The target was the Crinkler effector protein N-terminal domain-containing protein from Rhizophagus irregularis.

Target sequence: MLGCFVVGKDKVFIIETDRIKTISQLRNSIKVYKKNVFKTFDANQITLWKVDIPVMKKLKINTDTNIAQNFGAVKLKEDFDTIEEYFGTNPTAKHIHVIVYLLLPDTTVSKSK

Starting antibody Fv, numbered sequentially along each chain (H: heavy, L: light): VH: EVQLVESGGGLIQPGGSLRLSCVVSGFSNFLSAFSWIRQAPGKGLEWVSVIKGSDYTKYADSVKGRFTISRDSSQNTLYLQMNSLRAEDTAVYYCARLSKIRPAWGQGTLVTVSS VL: DIQMTQSPSPLSASVGDRVTITCQASQDIEYEFNWYQQKPGKAPKLLIHDAFHLQAGVPSRFSGSGSGTDFTFTISSLQPEDIATYYCQQSYSSSSTFGGGTKVEIK

Predicted structure:
């Protein structure tokens, strides 16, 4: 089981991993689980980051948070890598394991100027 | 532990063809990304090609149109077909898994392109 | 392709010295940047992934920093076994390009 947190939302949710294997399948499961949030987005507009932090730390995560520096987050880029390779078979209970970002449909203006 | 073993290197004349093989063991996810990296004698590392998924491939500009990466999951083997070989293709060729979690490199196979 | 410009090359230092190698990417690659060590006659070995994460078993004298376009690799106290060539590598794109390498020698 993996604890997941969408940046800009307030609740951690759980994705059961017993029937999925790859990062691509994880991304799709998150999209299905949060279908009302993601219904206008393709799966490739959803960016996943590996972390291992207590659920309480969600209060320190917003769109401006540098999760790579602050929490050692690592982007899950390789769609065909396995969940087990990144998280093992027994991820820590009551932790956030995956931070989820949405890429907006038009990001050319948002190069952060 | 992921192990990669290259073979098929040798001496070939310019314009010739050669196929390199890379046998993968200790790893069952053959849709994962695998790459060919080469190193000319006394020179640095040069990325050559990557394969991932069912049909995604990409090539360095220096080999595009001449080299083809492929895999055979039934044989646990990656291939690099090298055509129209040139002297500048002379290098040790490594197959590699560039993953951060379980990175792996073969020990390389030497390709020498010389008249 | 993303170009990686690495310096210095080569580098001579004494045992116990602090060694610094820099690498510059031709575009913003966030933290998707890695450091490799290659000893003569051996395949390269991943030391640091995603700019500052040490691989398991890598000594703590090795470190990395940076993001975006400018990255730094440091050996805090050079040891004789650290004689090798060091390569930076971007993993931002599928074309995984490497820097030109820095050969580290003991003087």
């Amino acid at each position: 089981m993996l604890g997941c947190f969408v940046v800009g939302k307030d609740k951690v949710f759980i994705i059961e991993t017993d029937r999925i294997k790859t990062i691509s399948q994880l991304r799709n499961s998150i999209k299905v689980y949060k279908k009302n949030v993601f219904k206008t987005f393709d799966a490739n507009q959803i960016t996943l980051w590996k972390v291992d932090i207590p659920v309480m730390k969600k209060l320190k995560i917003n769109t401006d948070t540098n999760i790579a520096q602050n929490f050692g987050a690592v982007k899950l880029k390789e769609d065909f890598d396995t969940i087990e390779e990144y998280f093992g078979t027994n991820p820590t209970a009551k932790h956030i394991h995956v931070i989820v970002y949405l890429l907006l449909p038009d990001t050319t203006v948002s190069k952060s100027k | 532990e992921v192990q990669l073993v290259e073979s098929g290197g040798g001496l070939i004349q310019p314009g010739g063809s050669l196929r390199l093989s890379c046998v993968v063991s200790g790893f069952s996810n053959f849709l994962s990304a695998f790459s060919w990296i080469r190193q000319a004698p006394g020179k640095g590392l040069e990325w050559v090609s990557v394969i991932k998924g069912s049909d995604y491939t990409k090539y360095a500009d220096s080999v595009k149109g001449r080299f083809t990466i492929s895999r055979d999951s039934s044989q646990n083997t990656l291939y690099l077909q090298m055509n129209s070989l040139r002297a500048e293709d002379t290098a040790v060729y490594y197959c590699a898994r560039l993953s951060k979690i379980r990175p792996a490199w073969g020990q390389g196979t030497l390709v020498t392109v010389s008249s | 392709d993303i170009q990686m410009t690495q310096s210095p090359s080569p580098l001579s230092a004494s045992v116990g010295d602090r060694v610094t190698i820099t690498c510059q990417a031709s575009q913003d690659i966030e933290y998707e940047f890695n450091w490799y060590q290659q000893k003569p006659g051996k395949a390269p070995k991943l030391l640091i992934h995603d700019a500052f994460h040490l691989q398991a078993g890598v000594p703590s004298r090795f470190s990395g920093s940076g993001s975006g376009t400018d990255f730094t690799f440091t050996i805090s106290s050079l040891q004789p076994e650290d004689i090798a060539t060091y390569y930076c590598q971007q993993s931002y794109s599928s074309s995984s390009t490497f820097g030109g390498g820095t050969k580290v020698e003991i003087k």

Structures and effects on binding alike were computed with a structure prediction model, and none of them was measured.

The first round combined two heavy-chain swaps, H:Lys52 to Tyr in CDR-H2 and H:Ile101 to Glu in CDR-H3. The result was a far poorer predicted binder than the starting design, which remained the current lead. In the lead, H:Lys52 formed a salt bridge with the target's Glu78, while H:Ile101 packed against the target's Glu85 and Tyr86. With both swaps in place the model no longer settled on a reliable placement, so there were no new contacts to compare. Tyrosine carries no charge to pair with Glu78, and the new glutamate put a negative charge close to Glu85; either change may have hurt, but the round could not separate them.

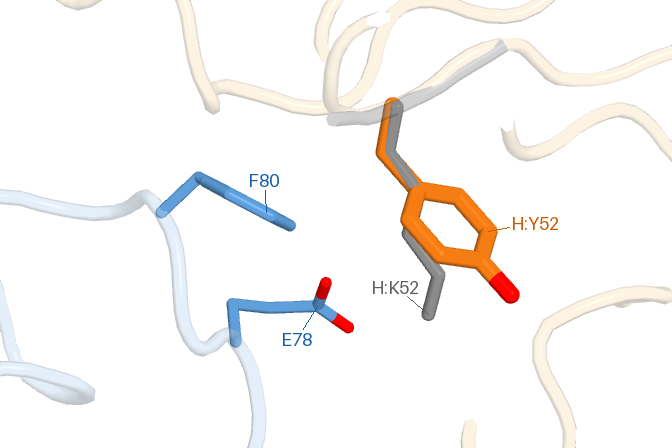
H:Lys52 to Tyr laid onto the earlier design's pose, with the old side chain in gray, the new one in orange and the target's Glu78 and Phe80 in blue. In every panel, a dashed line is a polar contact in that particular model; the discussion ignores those that don't recur across predictions.

Next came two light-chain swaps, L:Tyr31 to Asp in CDR-L1 and L:Phe52 to Val in CDR-L2. Predicted binding was much poorer than the lead's, and neither swap was kept. L:Tyr31 had made a hydrogen bond to the target's Asn66 and packed on its Ala68; L:Phe52 had rested on the target's Gln69. The variant gave no dependable pose from which to read replacement contacts. Both swaps removed an aromatic ring, and the lost contact surface is a plausible reason for the drop, though the share of each swap stayed unknown.

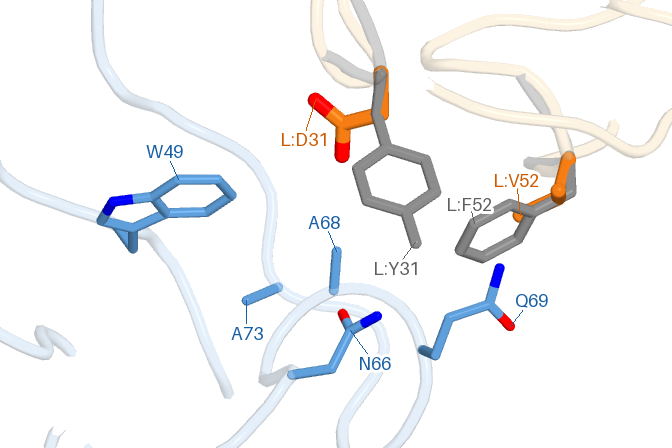
L:Tyr31 to Asp and L:Phe52 to Val laid onto the earlier design's pose, near the target's Trp49, Asn66, Ala68, Gln69 and Ala73.

The following round made one swap, H:Gly53 to Phe in CDR-H2, and by prediction the variant bound far less well than the current lead, which stood unchanged. H:Gly53 had only grazed the target's Phe80. With phenylalanine there, the model could not place the antibody with any certainty. The likeliest reason is size: a large ring was introduced where glycine has no side chain at all.

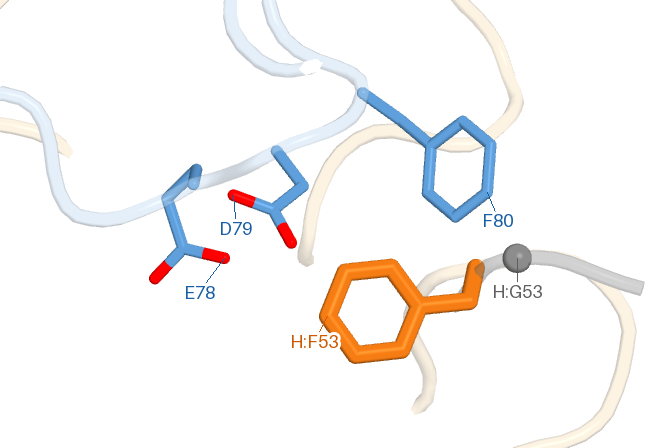
H:Gly53 to Phe, with the target's Glu78, Asp79 and Phe80.

The same glycine was then changed more gently, H:Gly53 to Ala, together with L:Ser93 to Asp in CDR-L3. This pair was again a far poorer predicted binder, and the lead was retained. Before the swaps, H:Gly53 lightly touched the target's Phe80 and L:Ser93 lightly touched its Lys77. No trustworthy arrangement emerged afterwards. The contacts do not explain so large a loss, since alanine adds little bulk and an aspartate near a lysine would ordinarily be expected to suit it.

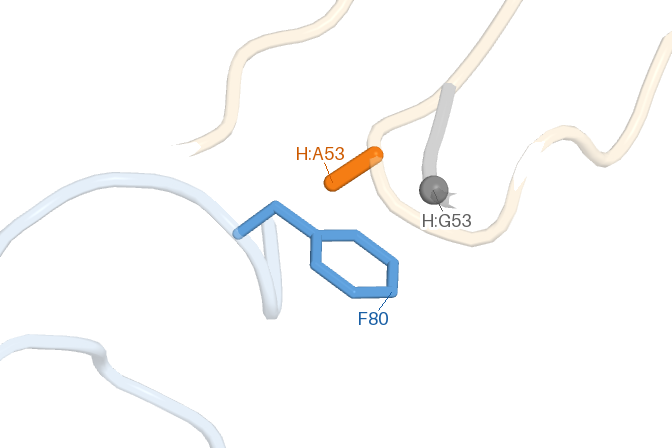
H:Gly53 to Ala laid onto the earlier design's pose, with the target's Phe80.

L:Ser93 to Ala was tried next, on its own. It was neither a better nor a poorer predicted binder than the lead, to any meaningful degree, and it was not carried forward. The serine's slight contact with the target's Lys77 was still there with alanine. The serine's hydroxyl group therefore probably contributed little to predicted binding.

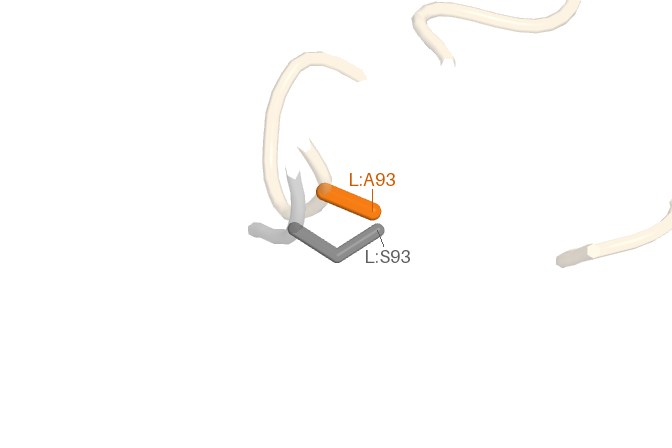
L:Ser93 to Ala, where no target residue is close enough to be drawn.

In CDR-L1, L:Glu32 to Phe followed. It turned out a far poorer predicted binder than the current lead and was dropped. L:Glu32 had formed salt bridges with the target's Lys75 and Lys77 and had also packed on Lys77. Once phenylalanine replaced it, the predicted complex lost its definition. Phenylalanine can offer surface but no negative charge, so the loss of both charge pairs probably mattered most.

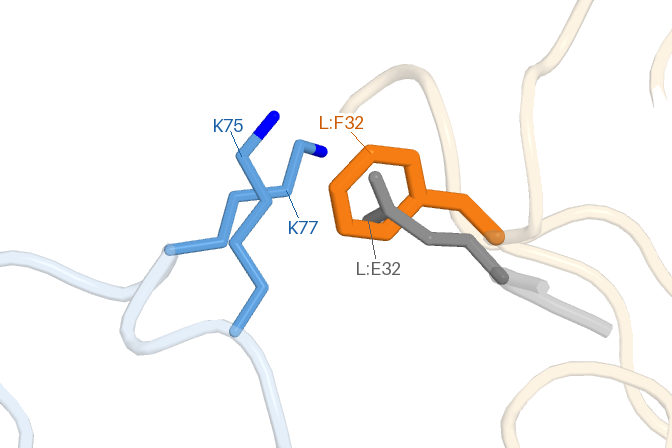
L:Glu32 to Phe, with the target's Lys75 and Lys77.

The next round swapped L:Ala51 to Thr in CDR-L2. The variant was a better predicted binder than the starting design and became the current lead. Neither the alanine nor the threonine held a steady contact with the target, so the contacts do not explain the gain.

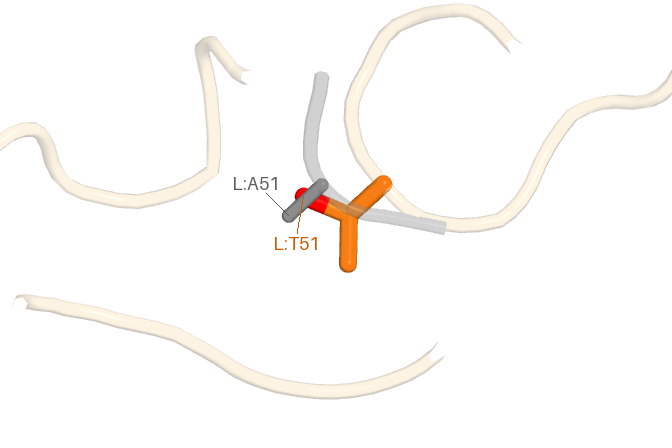
L:Ala51 to Thr, where no target residue is close enough to be drawn.

With L:Thr51 in place, H:Ile101 to Phe was tried in CDR-H3. This too gave a better predicted binder, and the swap was carried forward in a new lead. The isoleucine had packed on the target's Glu85 and Tyr86; the phenylalanine packed on Lys50 and Tyr86. A larger, aromatic side chain probably suited this patch by offering more surface, including to the ring of Tyr86.

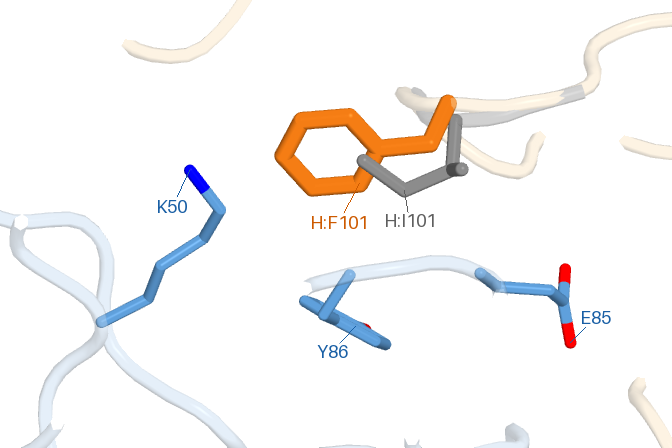
H:Ile101 to Phe, with the target's Lys50, Glu85 and Tyr86.

Attention returned to CDR-L1 with L:Tyr31 to Lys. Against the new lead it was a much poorer predicted binder, so the tyrosine stayed. That tyrosine hydrogen-bonded to the target's Asn66 and packed on Ala68. The lysine variant yielded no pose worth interpreting. Lysine is long and polar but has no ring, which may have left the surface at Ala68 poorly covered.

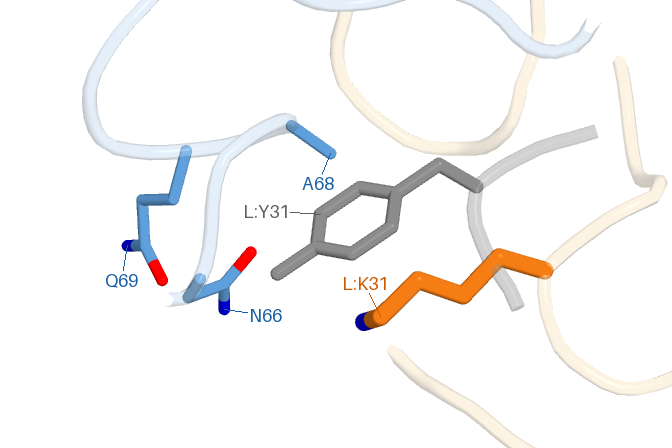
L:Tyr31 to Lys, with the target's Asn66, Ala68 and Gln69.

L:Phe52 to Met, in CDR-L2, was the next swap. It made a poorer predicted binder than the lead, by a plain rather than a large margin, and was set aside. In the lead, L:Phe52 made light contact with the target's Ala68, Gln69 and Gly72; methionine kept the first two and lost Gly72. Elsewhere, L:Glu32 gained a salt bridge with the target's Lys75, yet this did not rescue the prediction. Replacing a flat aromatic ring with a flexible chain may have weakened the fit.

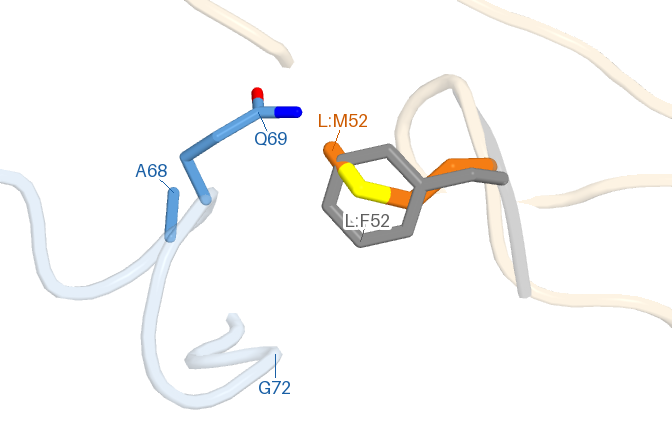
L:Phe52 to Met, with the target's Ala68, Gln69 and Gly72.

Two light-chain swaps were then paired, L:Tyr31 to Phe and L:Phe52 to Leu. Together they gave a far poorer predicted binder, and the current lead did not change. L:Phe31 still packed on the target's Ala68 but lacked the hydrogen bond to Asn66. L:Leu52 brushed Ala68 and Gln69 but no longer reached Gly72. The loss of tyrosine's hydroxyl group is a reasonable suspect, although the change at position 52 may have contributed as well.

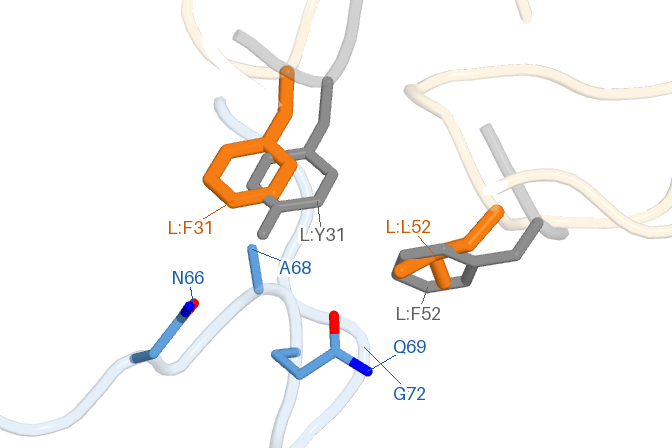
L:Tyr31 to Phe and L:Phe52 to Leu, with the target's Asn66, Ala68, Gln69 and Gly72.

The CDR-H2 lysine was tested alone with H:Lys52 to Val. The variant was a poorer predicted binder than the lead, which kept its lysine. H:Lys52 had been in a salt bridge with the target's Glu78; valine made only a slight contact with Asp79. An uncharged side chain could not replace that charge pair, which probably accounts for the loss.

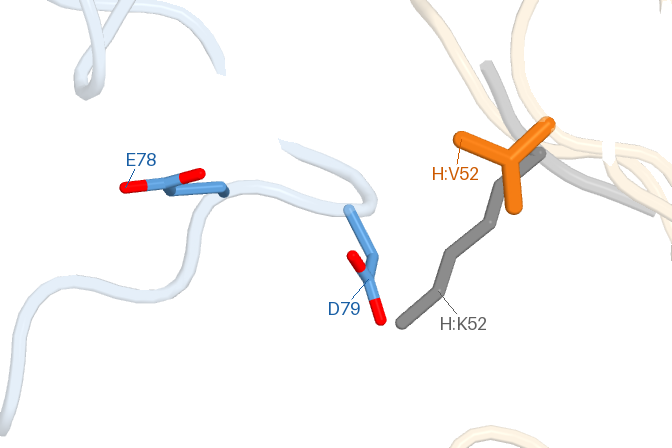
H:Lys52 to Val, with the target's Glu78 and Asp79.

A further heavy-chain round joined H:Ser32 to Leu in CDR-H1 with H:Arg97 to Asn in CDR-H3. Predicted binding was poorer than the lead's, and both swaps were discarded. H:Ser32 had lightly touched the target's Phe80 and Asp81, whereas leucine packed on Phe80. H:Arg97 had formed salt bridges with Asp81 and Glu85, and asparagine held no steady contact in their place. H:Asn29 also lost its packing on Thr82. The extra hydrophobic contact probably did not make up for the missing positive charge, but the effects of the two swaps were not separated.

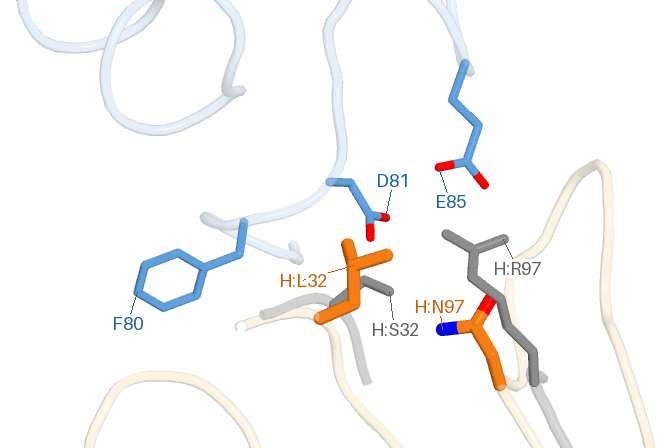
H:Ser32 to Leu and H:Arg97 to Asn, with the target's Phe80, Asp81 and Glu85.

H:Arg102 to Phe in CDR-H3 was next combined with L:Phe52 to Leu in CDR-L2. The pair was a far poorer predicted binder, leaving the lead in place. There, H:Arg102 packed on the target's Glu85, and L:Phe52 lightly met Ala68, Gln69 and Gly72. The model lost a clear view of how the altered antibody would sit. Losing a positive charge beside Glu85 may have contributed, but so may the smaller, non-aromatic leucine.

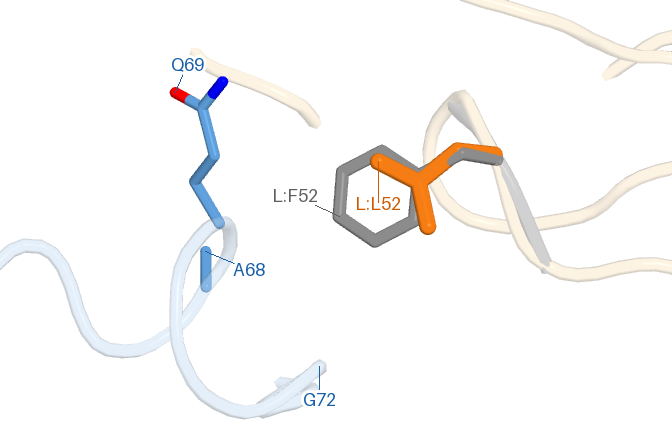
L:Phe52 to Leu laid onto the earlier design's pose, with the target's Ala68, Gln69 and Gly72.

The same arginine was changed again, H:Arg102 to Ile, this time with L:Asp50 to Leu in CDR-L2. Once more the outcome was a far poorer predicted binder than the current lead. H:Ile102 kept no steady contact with the target, where the arginine had packed on Glu85. L:Asp50 had packed on Val74, and leucine packed on both Gly72 and Val74. The antibody also sat differently on the target, so the contacts cannot be compared one for one, and the local gain at position 50 did not offset whatever was lost.

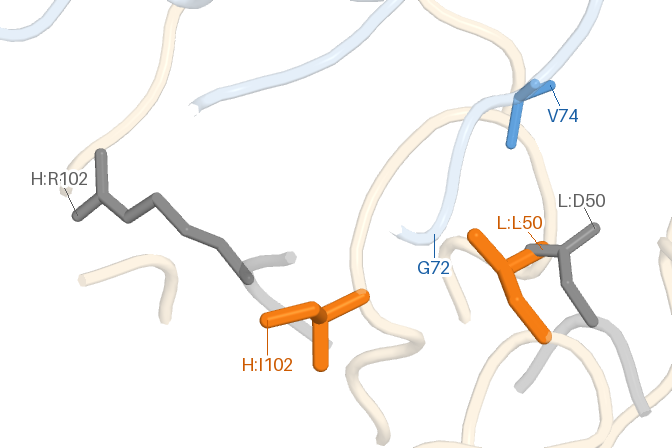
L:Asp50 to Leu and H:Arg102 to Ile, with the old binder laid onto the new pose and the target's Gly72 and Val74 shown.

Two neighboring CDR-L3 swaps followed, L:Ser95 to Ala and L:Ser96 to Lys. The double variant was a better predicted binder than the lead, and both swaps were carried forward. Neither serine had held a steady contact with the target. Alanine at position 95 made none either, but L:Lys96 formed a salt bridge with Glu78. This new charge pair is the likeliest source of the gain, although L:Ser95 to Ala was never tested separately.

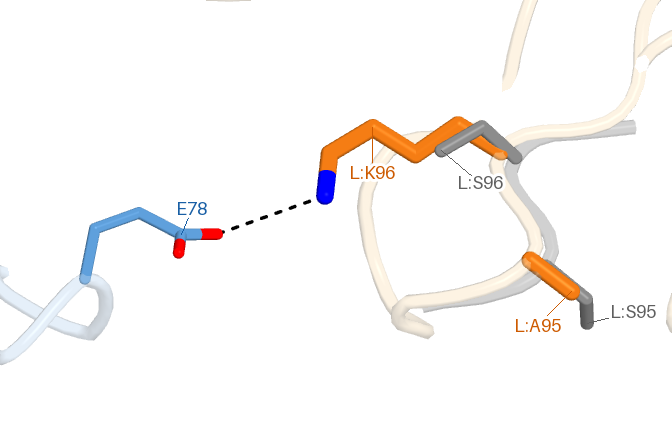
L:Ser96 to Lys and L:Ser95 to Ala, with the target's Glu78.

That variant was the best design overall, and a far better predicted binder than the starting antibody. It carried L:Ala51 to Thr, H:Ile101 to Phe, L:Ser95 to Ala and L:Ser96 to Lys.

Best design, heavy and light chains: VH: EVQLVESGGGLIQPGGSLRLSCVVSGFSNFLSAFSWIRQAPGKGLEWVSVIKGSDYTKYADSVKGRFTISRDSSQNTLYLQMNSLRAEDTAVYYCARLSKFRPAWGQGTLVTVSS VL: DIQMTQSPSPLSASVGDRVTITCQASQDIEYEFNWYQQKPGKAPKLLIHDTFHLQAGVPSRFSGSGSGTDFTFTISSLQPEDIATYYCQQSYSSAKTFGGGTKVEIK

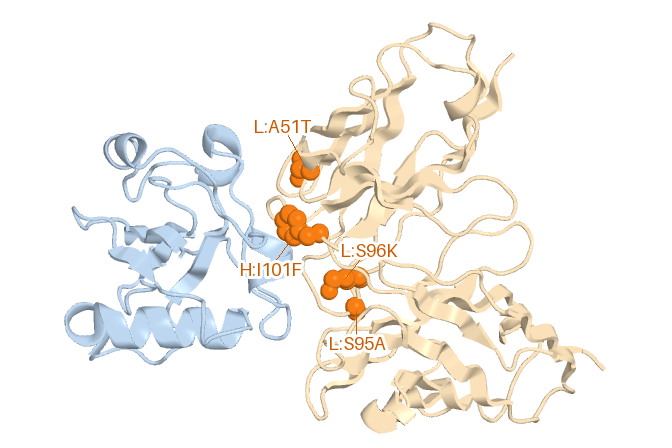
The whole final complex, with the target in pale blue, the binder in pale orange and the side chains that differ from the start as orange spheres.

Taken together, the predictions favored a binder whose charges complement those of the target. On its acidic side, Glu78, Asp81 and Glu85 called for positive side chains. H:Lys52 paired with Glu78, and both replacements tried there, one of them in a double swap, accompanied poorer predictions; L:Lys96 later joined it at the same glutamate. H:Arg97 paired with Asp81 and Glu85, and H:Arg102 lay against Glu85. Keeping both arginines was favored, with some doubt, because each was changed only alongside another residue. On the basic side, Lys75 and Lys77 favored the acidic L:Glu32, and L:Glu30 also paired with Lys75.

Between these charges, the predictions favored aromatic side chains. L:Tyr31 offered both a ring for Ala68 and a polar group for Asn66, and none of its three replacements held up, although only lysine was tested alone. L:Phe52 was preferred to methionine, and the paired rounds with valine or leucine gave no reason to change it. At H:101, phenylalanine was favored over isoleucine against Lys50 and Tyr86, while glutamate appeared only in a poor double swap.

The clearest things to avoid were a bulky side chain at H:Gly53 and the loss of negative charge at L:Glu32. Even alanine at H:Gly53 remained doubtful, since it was tried only with L:Ser93 to Asp. L:Ser93 itself tolerated alanine. Finally, L:Ala51 to Thr was favored without any steady contact to account for it, a reminder that contacts alone did not explain every prediction.